Q: An arginine sits in a loop of this binding site, in the company of glutamates and tyrosines. It belongs to a YhcH/YjgK/YiaL family protein from Peptostreptococcaceae, and the binder is a helical minibinder of 72 residues.

The target is: MIYNKFSYKKFEEEFLQKIFEFLEKNDVSKFENGRYDIDKDNLFLNIATYNTTTPENRVWEAHKEYIDVHMMIKGKEKMCTAFIENVNITEYHEDSDYVEISDIKGDISQIVLNEGEYLVCYPQDVHKTACIVEKEEEVKKAIFKVRV

The starting design is: GERRRKEEEFRRLVDEAERLAERAARRGRPEMARKLRRAVNLFINDPLDDDTLDEAIRELQELIDEARRAGL

What are the comparisons based on?

A: Structures and binding changes alike are computed, not measured, and reflect how a predictive model judges each variant's interface. Each candidate is made from the best design so far and compared with it.

Q: What does E7D do in the binder's first helix?

A: It is predicted to be tolerated, with no real change. Glu7 only grazes the target's Asn33, and the shorter Asp7 does the same with the same charge. The starting design stays in place.

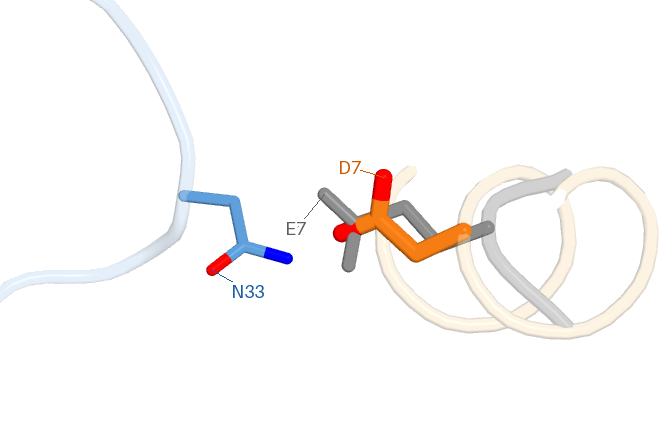
E7D is shown beside the target's Asn33, with the old side chain gray, the new one orange and target residues blue. Only one of the repeated predictions is pictured each time, with dashes for its possible hydrogen bonds; the discussion ignores those that don't recur across predictions.

Q: And E22G, further along that helix?

A: Predicted binding stays about level, so the edit is not kept. Glycine gives up the hydrogen bond from Glu22 to the target's Asn57, while the binder's Pro47 gains contact with the target's Arg35. That hydrogen bond seems dispensable.

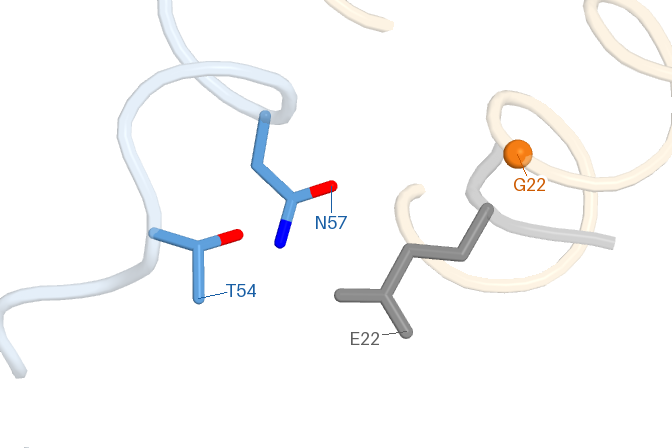
E22G is shown with the target's Thr54 and Asn57.

Q: How does E18A fare, also in the first helix?

A: This candidate is a poorer predicted binder. Glu18 lies against the target's Thr53 and Asn57, and with alanine there the binder cannot be placed reliably. A methyl group is probably too short to reach that surface.

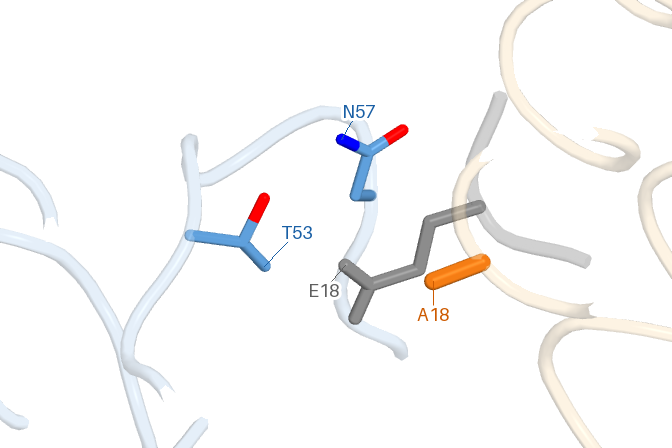
E18A is shown with the target's Thr53 and Asn57.

Q: What about I44D, in the second helix?

A: It is predicted to be severely damaging. Ile44 rests on the target's Tyr50, whereas the aspartate variant has no dependable binding arrangement. A likely reason is that a hydrocarbon side chain suits the aromatic ring, while a small carboxylate covers it poorly and is costly to remove from water.

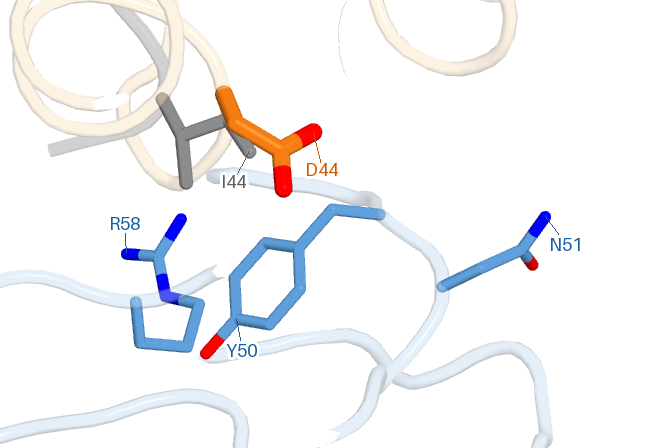
I44D, laid onto the earlier design's pose, is shown with the target's Tyr50, Asn51 and Arg58.

Q: What happens next door with N45T?

A: The edit is predicted to be tolerated, though it brings no gain and is not carried forward. Asn45 hydrogen-bonds to the target's Glu61 and, through its backbone, to Asn46. Thr45 loses those bonds and merely brushes its target neighbours. Elsewhere, the binder's Pro47 picks up the target's Arg35, and Glu18 slips off the target's Thr53. The contacts do not make clear why these losses cost so little.

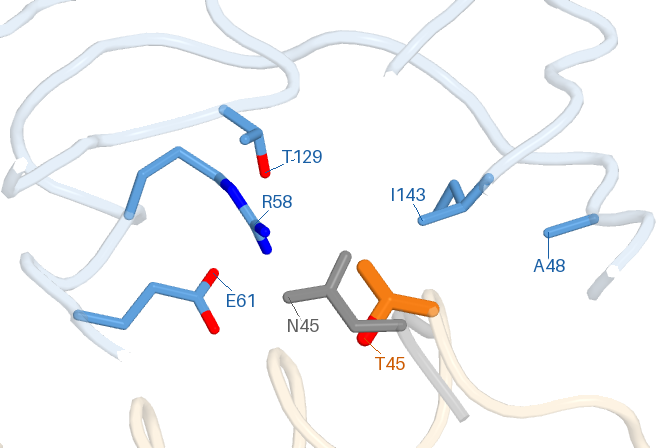
N45T is shown with the target's Ala48, Arg58, Glu61, Thr129 and Ile143.

Q: How about E18L/R37K/P47R, which spans two helices and a loop?

A: The combination is expected to be a weaker binder. Leu18 keeps the target's Asn57 but loses Thr53. Lys37 retains the arginine's hydrogen bond to the backbone of the target's Glu56, but not the bond to Asn57. In the loop, Pro47 sits against the target's Gly34, Asn46 and Ala48, whereas Arg47 brings a positive charge close to the target's Arg35. Repulsion is plausible, but the blame cannot be assigned to any one edit.

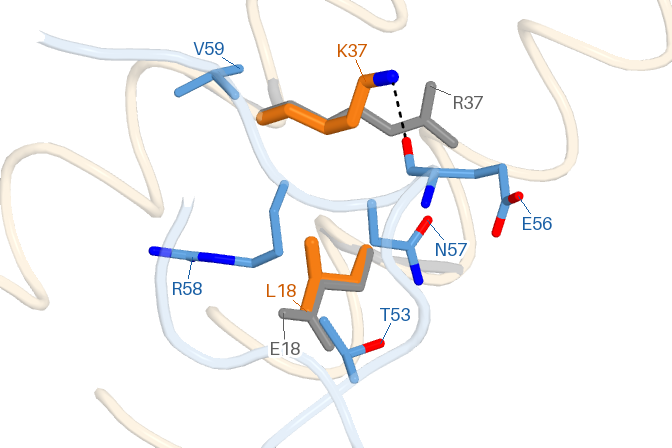
R37K and E18L are shown with the target's Thr53, Glu56, Asn57, Arg58 and Val59.

Q: What does N41I do in the second helix?

A: It makes a far poorer predicted binder. Asn41 hydrogen-bonds to the target's loop arginine, Arg58, and to Glu61, while nestling against Arg58 and Val59. With isoleucine, the model finds no convincing placement. An amide can both accept and donate hydrogen bonds, which probably suits these oppositely charged partners, and isoleucine's side chain can do neither.

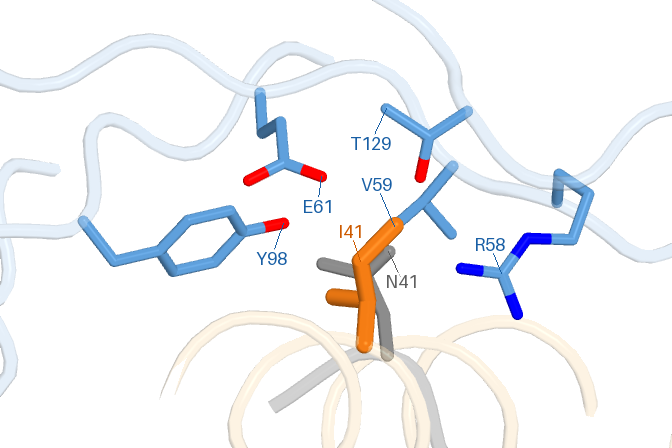
N41I is shown with the target's Arg58, Val59, Glu61, Tyr98 and Thr129.

Q: And P47G, in the binder's loop?

A: This candidate is expected to be a much stronger binder and becomes the best design so far. Proline's packing against the target's Gly34, Asn46 and Ala48 gives way to a hydrogen bond between the backbones of Gly47 and the target's Arg35. The binder's Asn45 also settles against the target's Ile143. Glycine has the backbone NH that proline lacks, and far more freedom to bend, so it may let the loop pair with the target's strand.

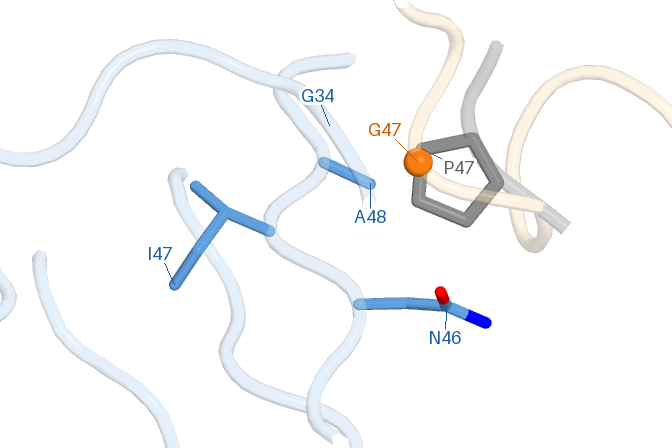
P47G is shown with the target's Gly34, Asn46, Ile47 and Ala48.

Q: With Gly47 in place, what comes of R37Q/I44L/N45H?

A: Together they are predicted to be damaging, and none is kept. Gln37 still bonds to the backbone of the target's Glu56 but loses the hydrogen bond to Asn57. Leu44 meets only the target's Tyr50, where Ile44 in this background also meets Arg58. His45 keeps the asparagine's contacts and adds hydrogen bonds to the target's Glu61 and Thr129. The effects cannot be separated, but new hydrogen bonds evidently do not guarantee a better prediction.

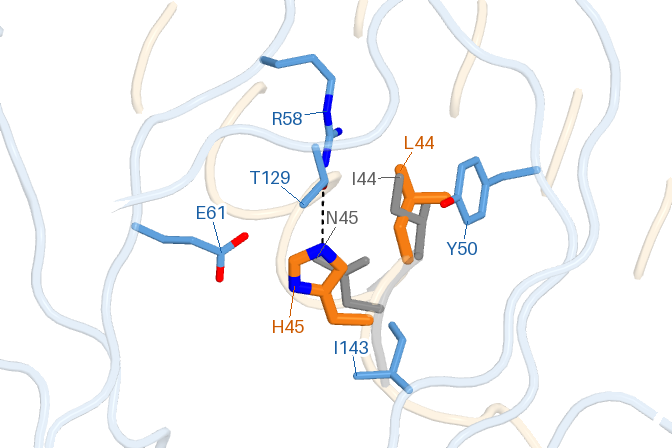
N45H and I44L are shown with the target's Tyr50, Arg58, Glu61, Thr129 and Ile143.

Q: How does E18Y compare?

A: It is predicted to be advantageous and joins Gly47 in the best design so far. Tyr18 covers the target's Thr53 and Asn57 as glutamate does, and adds a hydrogen bond to Arg58. The ring plausibly supplies a broad packing surface while holding its hydroxyl within reach of the arginine. Meanwhile, the binder's Arg11 gains packing against the target's Glu138, and its Arg38 loses packing against Glu100.

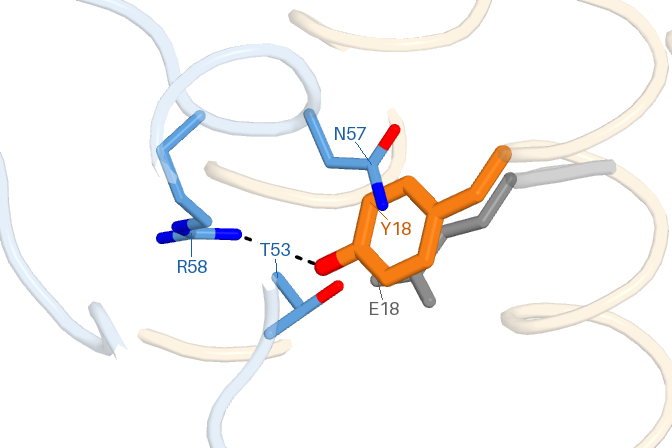
E18Y is shown with the target's Thr53, Asn57 and Arg58.

Q: What if that position changes again, with Y18I?

A: A weaker binder is expected, so tyrosine stays. Ile18 touches the target's Asn57 but loses both Thr53 and the bond to Arg58. The binder's Glu22 and Arg37 gain hydrogen bonds to Asn57, without making up the difference. Taken with the alanine and leucine candidates, this suggests that position 18 benefits from reach and a polar tip.

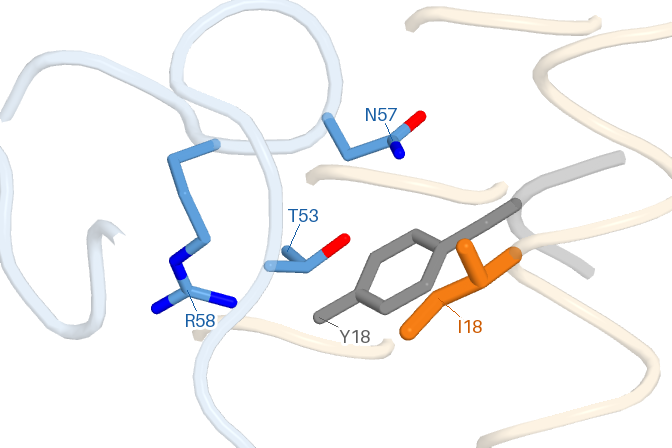
Y18I is shown with the target's Thr53, Asn57 and Arg58.

Q: What is the outcome for R11K/L42Y/D46Q?

A: This is a better predicted binder, and all three edits enter the best design so far. In the first helix, Lys11 preserves the salt bridge to the target's Glu138 without arginine's packing. In the second, Tyr42 leans on the target's Ser96, which Leu42 hardly reaches. In the loop, Gln46 skims the target's Asn46, Ile47 and Ala48, where Asp46 skims only Asn46. The binder's Glu7 also gains a hydrogen bond to the target's Asn33. The larger ring may help, as may shedding a negative charge near an acidic site, but no candidate tests either alone.

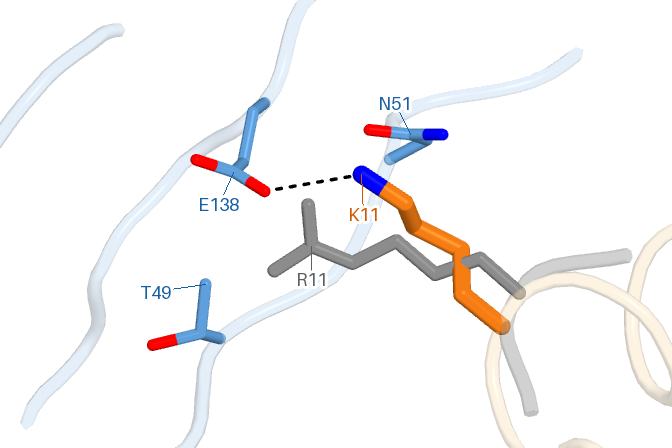
R11K is shown with the target's Thr49, Asn51 and Glu138.

Q: And for R38Y/D49G/A70L?

A: The set is predicted to be tolerated, leaving the best design so far unchanged. In the second helix, Arg38 lies on the target's Tyr98 and forms a salt bridge with Glu100. Tyr38 instead spreads over the target's Val59, Tyr98 and Glu100 and hydrogen-bonds to the backbone of Ile101. Loop position 49 stays at the fringe of the interface, and position 70, in the third helix, has no lasting target contact either way. The binder's Arg3 gains contact with the target's Glu32, but its Glu7 also comes near that like charge.

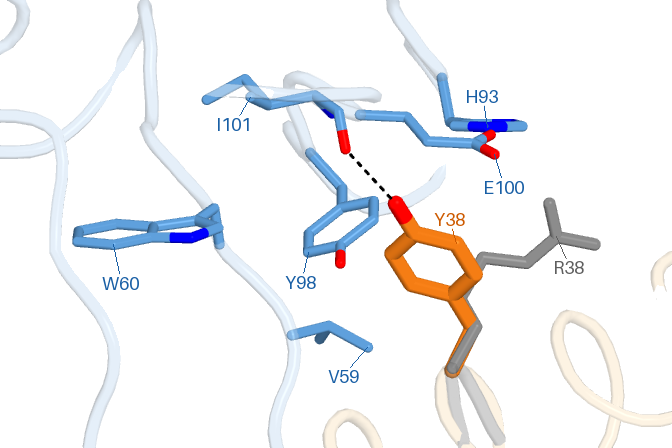
R38Y is shown with the target's Val59, Trp60, His93, Tyr98, Glu100 and Ile101.

Q: What does D49G do by itself?

A: Expected binding is much the same, and the edit is left out. Both aspartate and glycine make only glancing contact with the target's Asn33 and Gly34. The salt bridge from the binder's Arg38 to the target's Glu100 disappears, which suggests that it is not essential.

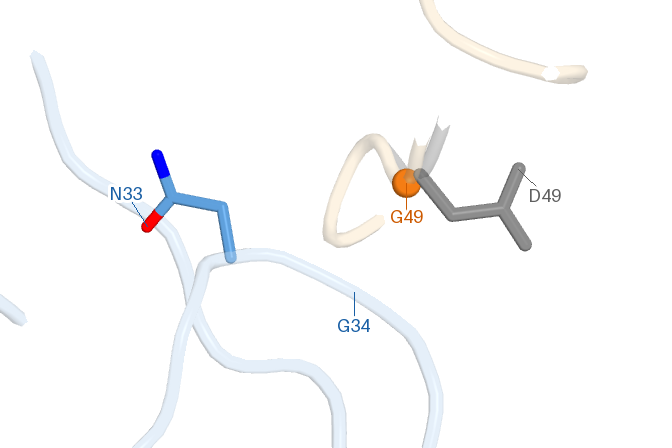
D49G is shown with the target's Asn33 and Gly34.

Q: How does I44A turn out?

A: It is predicted to be damaging, so isoleucine remains. Ile44 fits against the target's Tyr50 and Arg58, while Ala44 scarcely reaches them or Ala48. The binder's neighbouring Asn45 also loses its backbone hydrogen bond to the target's Asn46 and its contact with Ile143. Since alanine adds no charge, nonpolar bulk itself appears to matter here, perhaps by steadying this end of the helix.

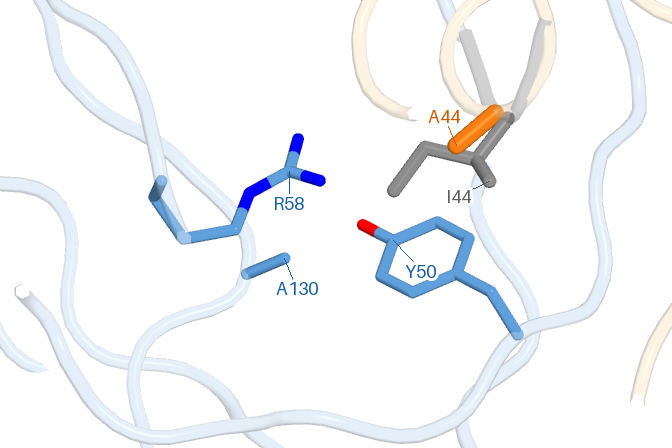
I44A is shown with the target's Tyr50, Arg58 and Ala130.

Q: What about R38Y alone?

A: It is neither a better nor a poorer predicted binder, and Arg38 is retained. Tyr38 keeps the contact with the target's Tyr98 and replaces the salt bridge to Glu100 with packing against it. That looks like an even trade.

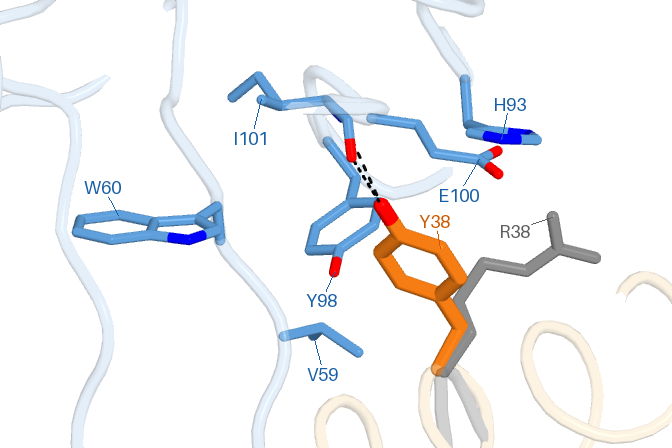
R38Y alone is shown with the target's Val59, Trp60, His93, Tyr98, Glu100 and Ile101.

Q: Which design is the best overall?

A: It is the one carrying R11K/E18Y/L42Y/D46Q/P47G. It is expected to be a much stronger binder than the starting design, and its interface is modelled with confidence.

Its sequence is: GERRRKEEEFKRLVDEAYRLAERAARRGRPEMARKLRRAVNYFINQGLDDDTLDEAIRELQELIDEARRAGL

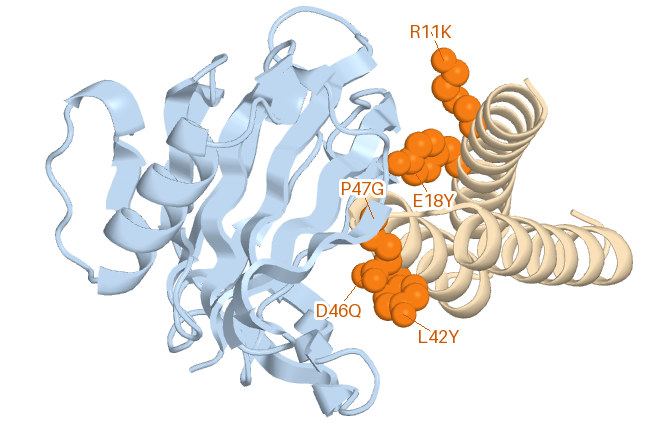
The whole final complex is shown with the target pale blue, the binder pale orange and the side chains that differ from the start as orange spheres.

Q: So what does this target want from a binder?

A: The predictions favor a binder that gathers around the target's Arg58. That means an amide at position 41 to bond with Arg58 and Glu61, a bulky nonpolar isoleucine at 44 against Tyr50 and Arg58, and a tyrosine at 18 that covers Thr53 and Asn57 while reaching the same arginine. They strongly favor glycine at 47, where the binder's backbone meets that of the target's Arg35. The binder's Lys11, Tyr42 and Gln46 are favored as a group.

There is latitude at binder positions 7, 22, 38, 45, 49 and 70, at least for the substitutions seen here. Arg37 is a cautious choice to keep, since it is replaced only within combinations that fare worse. The predictions argue against alanine or isoleucine at 18, a small or acidic residue at 44, and a hydrophobic replacement for Asn41. Less certainly, they also discourage a positive charge at 47, next to the target's Arg35.